Client: What surface does my 64-residue minibinder cover on this PilZ domain-containing protein from Nitrospira?

Target: MNRYPVEDHTGYHMIHALQARSTDRFPVTYPVVFGGAPFVGEGILTDLSASGCAIACDRTVLSGSYVRLHVLMPDQAPSLAIELGKIRWVKGCMFGVEFIRLPIRAHQQLDQVIWTRFLRSLDRPAFT

Starting binder: QSVKELAEEMEKIFKSGNFSAKELKRMLDKVDEEYIKSKDSKDRRKLRKLYFSAAKALLRLEAQ

In silico complex, binder last:
């Protein structure tokens, strides 16, 4: 999860290292509306990464099902729209979603959010 | 745009009975812009409700 380019100090390798960090999962508390045909539900995103999220909710969902997401981010604009995600796991009142398709605007926004969270994590004492 | 104006616009869209995904996406964008500008907790709660209403309607349309 924490990958650094250890053998190259060029800006290109720094960009790759930062991109690798952008796949980390960050704790969030974002309201979300999710749905497949024909159901619609509400929940709370509990973590977010460039490729997926975890959602807490009361609704029973089925692993392997496809969903759409609309995530309201209180401190970021605009809200995040996931056109297609796949439920990869279900555990109790939580489920995990892998993002399959995002509009270009949503993809750019997600990268910005993850990048900002990654930079904030560098201001905290490192585990190394 | 005020929270009241957005709520009235949303109500008009739903009462039309013939709303499109494009209209709902536009509405979500408007609500999003007001949500991040709002500093009042009461307004933010109302905007969240508006967001959820439009997002649920959009999800139902897209499920077809």

Consultant: It covers a patch of strands and the adjoining loop. Binder helix 3 lies across target V33, V40 and H70, with salt bridges to E42 and R68, while helix 2 meets the target loop from L72 to S79. All structures and binding outcomes here are computed, not measured.

Client: Is the binder change A63N favourable or unfavourable for binding?

Consultant: Neither; the prediction looks neutral. A63, on helix 3, has no consistent contact, and asparagine only grazes target G36, F39 and V40. Binder K56 also picks up target V33, but the starting design remains the running best.

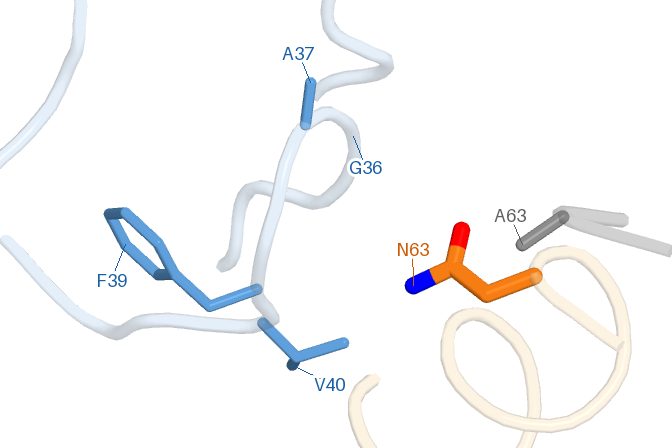
A63N, with the old side chain in gray, the new one in orange, and target G36, A37, F39 and V40 in blue. These views use one predicted model apiece and draw its polar contacts as dashes; the discussion ignores those that don't recur across predictions.

Client: Which direction does binding move with I36K?

Consultant: Nowhere; predicted binding stays flat. On helix 2, lysine rests against target A77 as isoleucine does, perhaps using its hydrocarbon stem. Binder F52 and E62 lose packing against target E42 and R68, respectively, at no evident cost. I36 stays.

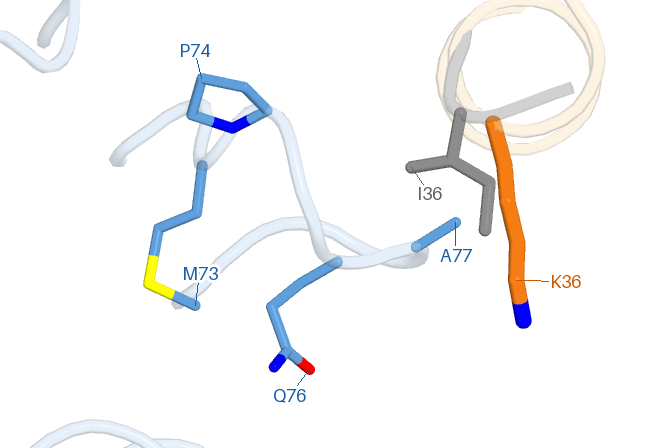
I36K beside target M73, P74, Q76 and A77.

Client: Does the R60S mutant lose or gain affinity relative to the running best?

Consultant: Neither gain nor loss is predicted. R60, on helix 3, leans on target V40, which the shorter serine hardly reaches. That contact seems to contribute little, and the change is not kept.

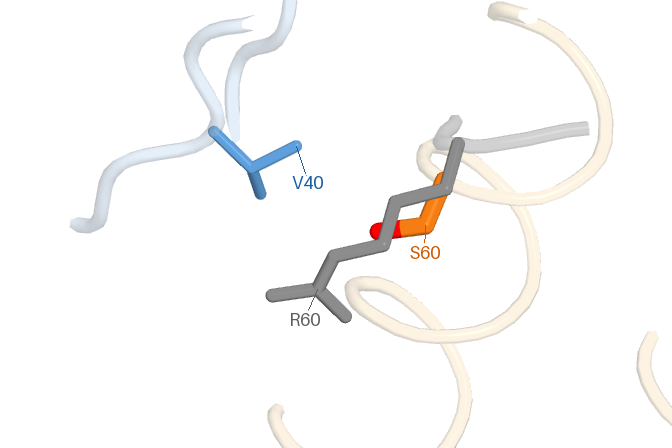
R60S beside target V40.

Client: Would dropping I36V from the panel mean missing a better binder?

Consultant: Yes, keep it; it is predicted to bind better. Isoleucine meets target A77, whereas valine sits against D75, Q76 and A77. The smaller branched side chain may let helix 2 fit the loop more closely. This mutant becomes the running best.

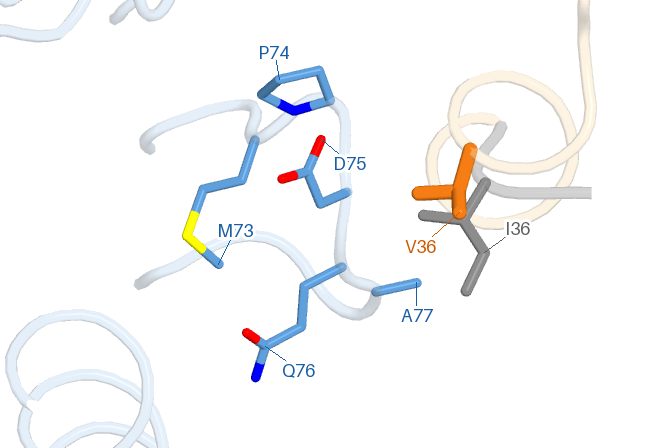
I36V beside the target loop from M73 to A77.

Client: Does D29N make the binder–target association less stable?

Consultant: No, the modelled association becomes more stable. Aspartate and asparagine at this helix 2 position both just brush target P78, and binder L59 loses a contact with target G35. The change removes a negative charge, but the contacts don't explain the gain. D29N joins I36V in the running best.

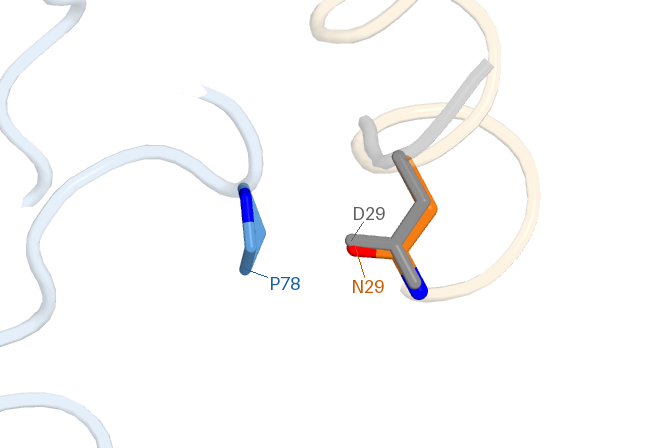
D29N beside target P78.

Client: Does A55P reduce how well the binder holds onto the target?

Consultant: Yes, the predicted hold is greatly reduced. A55 sits against target V33, while the mutant has no reliable placement from which to read contacts. Proline lacks the backbone hydrogen a helix needs, so it probably distorts helix 3 where it crosses the strands. A55 stays.

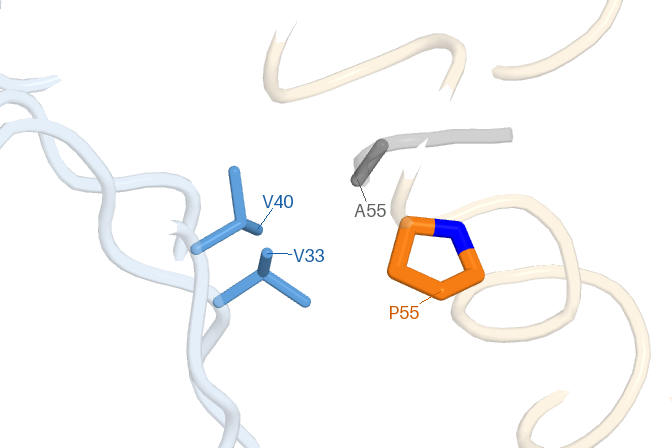
A55P laid onto the earlier design's pose, beside target V33 and V40.

Client: Is L59D favourable or unfavourable for binding?

Consultant: Strongly unfavourable, by prediction. L59, on helix 3, nestles among target V33, F34, V40, R68 and H70. Aspartate gives up that packing for a salt bridge to R68, while binder E62 loses its own bridge to that residue. The binder apparently sacrifices a hydrophobic anchor merely to relocate a charge pair, so L59 stays.

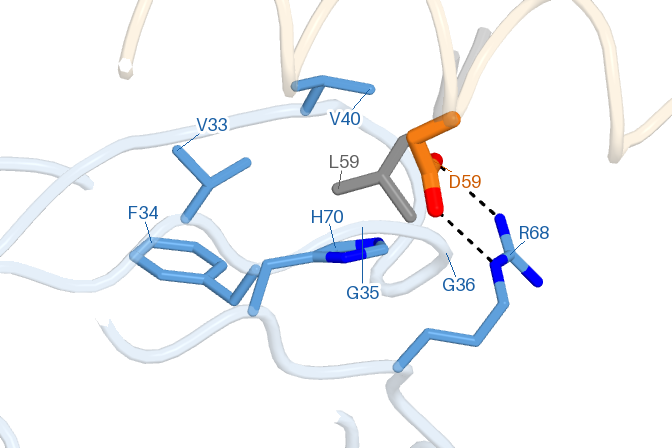
L59D among target V33, F34, V40, R68 and H70.

Client: Which way does binding move with R44Y?

Consultant: Downward, in the prediction. In the running best, R44 on helix 3 only skims target P74, and tyrosine finds no lasting contact. Arginine's reach or charge may help near the loop, though so light a contact leaves the cause uncertain. R44 stays.

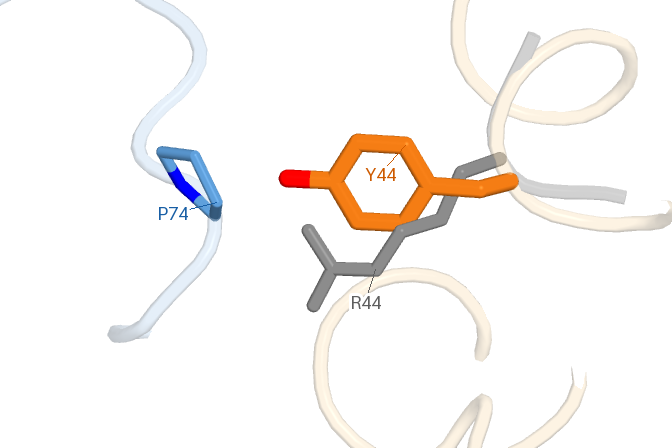
R44Y beside target P74.

Client: Does the Y51F mutant lose or gain affinity?

Consultant: It gains a great deal of predicted affinity. Tyrosine, on helix 3, lies against target H70, L72 and S79 and hydrogen-bonds to S79. Phenylalanine loses S79, keeps H70 and L72, and adds P31, V32, V33 and V71. Without its hydroxyl, the ring seems free to settle into a hydrophobic patch worth more than that bond. Binder K56 also shifts its packing from target E42 to V33. Y51F is carried forward.

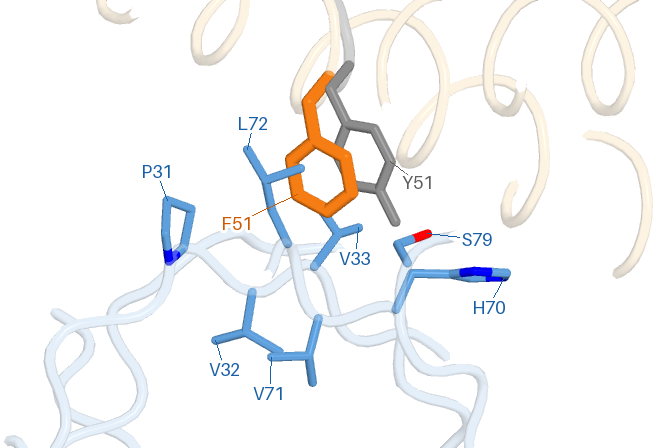
Y51F among target P31, V32, V33, H70, V71, L72 and S79.

Client: Would I miss a better binder by dropping K56R?

Consultant: No, drop it; predicted binding declines. Both side chains at this helix 3 position touch target V40 and form a salt bridge with E42, but arginine lies against E42 instead of V33. Lysine's slimmer chain may be better at combining the charge pair with hydrophobic contact.

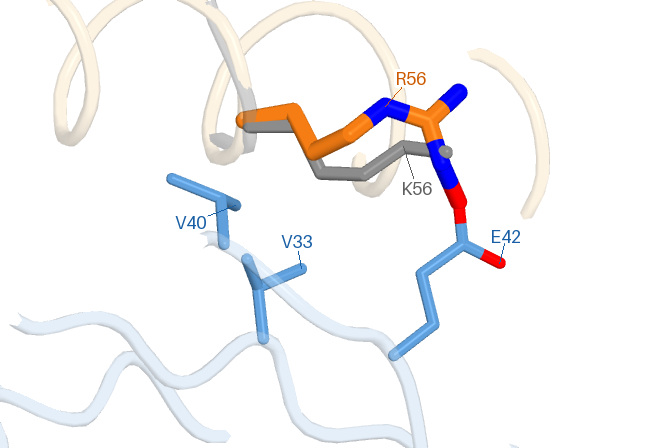
K56R beside target V33, V40 and E42.

Client: Does L28M make the association less stable?

Consultant: No, computed stability is about the same. L28, on helix 2, only grazes target H70 and S79, whereas methionine rests on H70. Meanwhile binder F51 gains target S79 but loses P31, V32 and V33, so the effects may cancel. The running best is unchanged.

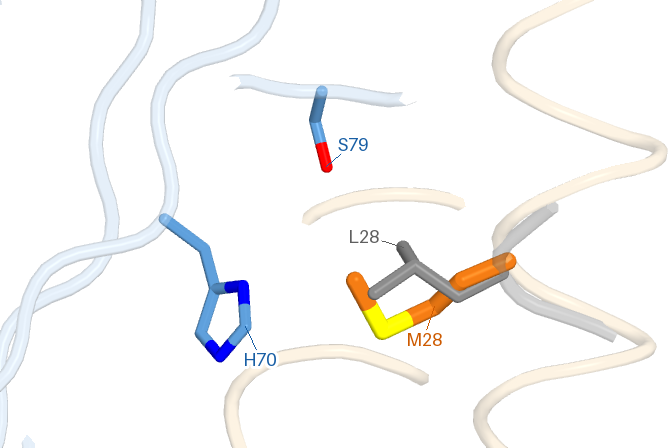
L28M beside target H70 and S79.

Client: Does D32F weaken the binder's hold?

Consultant: Yes, the expected hold is much weaker. D32, on helix 2, fits against target P78 and S79 and hydrogen-bonds to both the backbone and side chain of S79. Phenylalanine cannot make those bonds, and its bulk may crowd the loop, although the mutant cannot be placed with confidence. D32 stays.

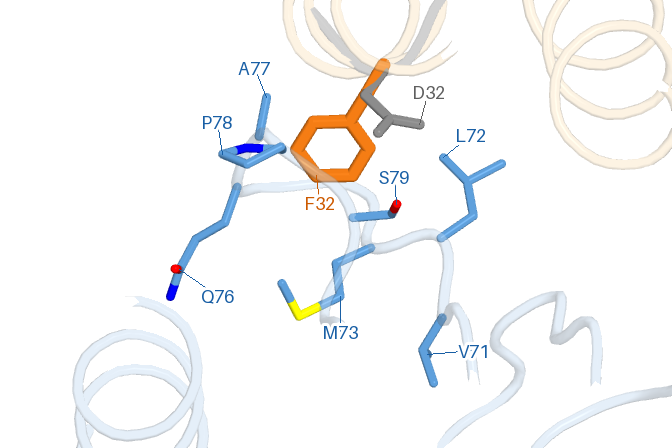
D32F laid onto the earlier design's pose, near target L72, A77, P78 and S79.

Client: Is A55Y favourable or unfavourable?

Consultant: It is predicted to be very unfavourable. Tyrosine keeps alanine's contact with target V33 and adds H70, but binder L59 comes away from target V33 and F34, and binder R60 from target V40. The large ring probably props helix 3 off the strands. Alanine is retained.

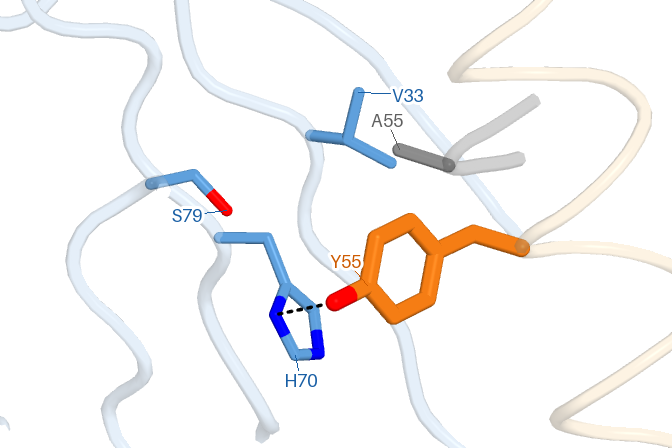
A55Y beside target V33, H70 and S79.

Client: Which direction does binding take with D32Y?

Consultant: Sharply downward, in the prediction. Aspartate's hydrogen bonds to target S79 give way to a complex with no dependable arrangement. Adding a hydroxyl does not rescue the aromatic ring, which suggests that this site needs a compact hydrogen-bond acceptor. D32 stays.

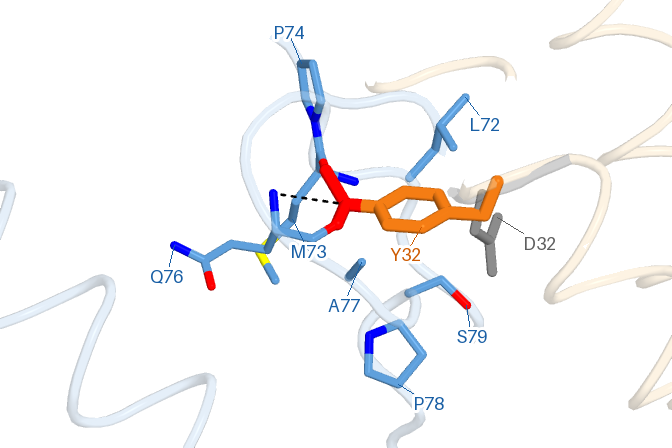
D32Y laid onto the earlier design's pose, near target L72, P74, P78 and S79.

Client: Does the A63F mutant lose or gain affinity against the running best?

Consultant: Neither, as modelled. Phenylalanine reaches target G35, G36 and V40, where alanine has no stable partner. Extra contact at this edge of the site seems to bring little, and the change is not kept.

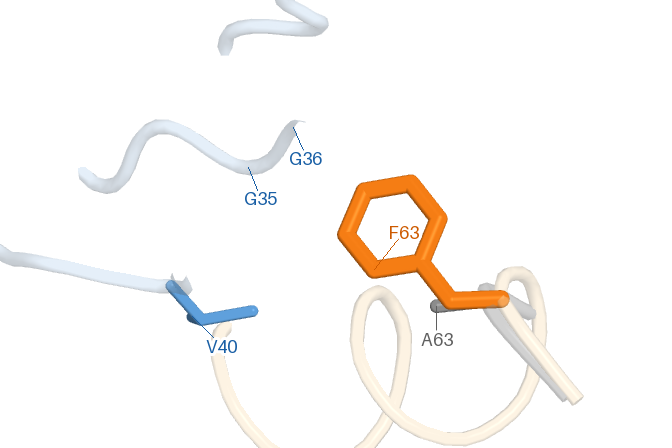
A63F beside target G35, G36 and V40.

Client: If I drop N29D, am I missing a better binder?

Consultant: No, it is predicted to bind about the same. Either residue only brushes target P78. This reverses the earlier favourable change at no clear cost now that F51 is present, so asparagine's advantage is uncertain or depends on context. N29 stays.

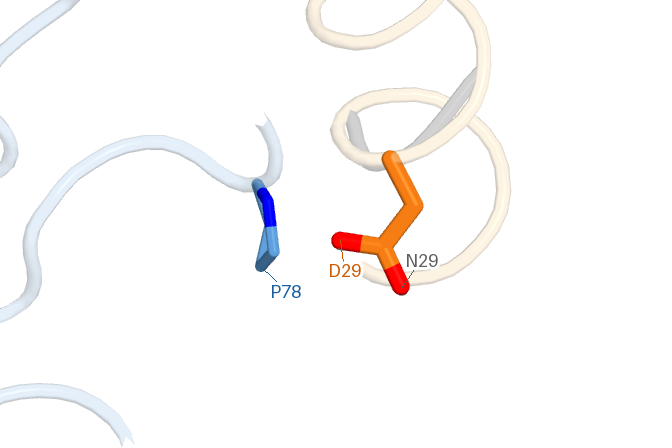
N29D beside target P78.

Client: Which design is best overall?

Consultant: The one carrying D29N, I36V and Y51F. It is predicted to bind far better than the start, with a confidently modelled interface.

Its sequence: QSVKELAEEMEKIFKSGNFSAKELKRMLNKVDEEYVKSKDSKDRRKLRKLFFSAAKALLRLEAQ

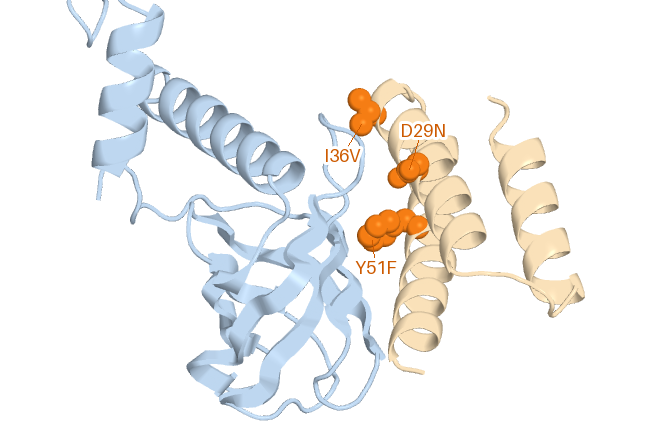
The whole final complex, with the target in pale blue, the binder in pale orange and the side chains changed by D29N, I36V and Y51F as orange spheres.

Client: What does this target want from a binder?

Consultant: On the strands, the predictions favour hydrophobic anchors: phenylalanine at binder position 51, against target P31 to V33 and H70 to L72, and leucine at 59, against target V33, F34 and V40. Between them, position 55 suits a small, helix-friendly alanine. Binder K56 and E62 pair with target E42 and R68, with lysine preferred to arginine at 56.

Along the loop, they favour aspartate at binder position 32 to hydrogen-bond with target S79, a compact valine at 36 against target D75 to A77, and arginine over tyrosine at 44. The changes tried at binder positions 28, 60 and 63 make little difference. Above all, the predictions argue against aromatic rings at 32, proline or bulk at 55, and a negative charge at 59.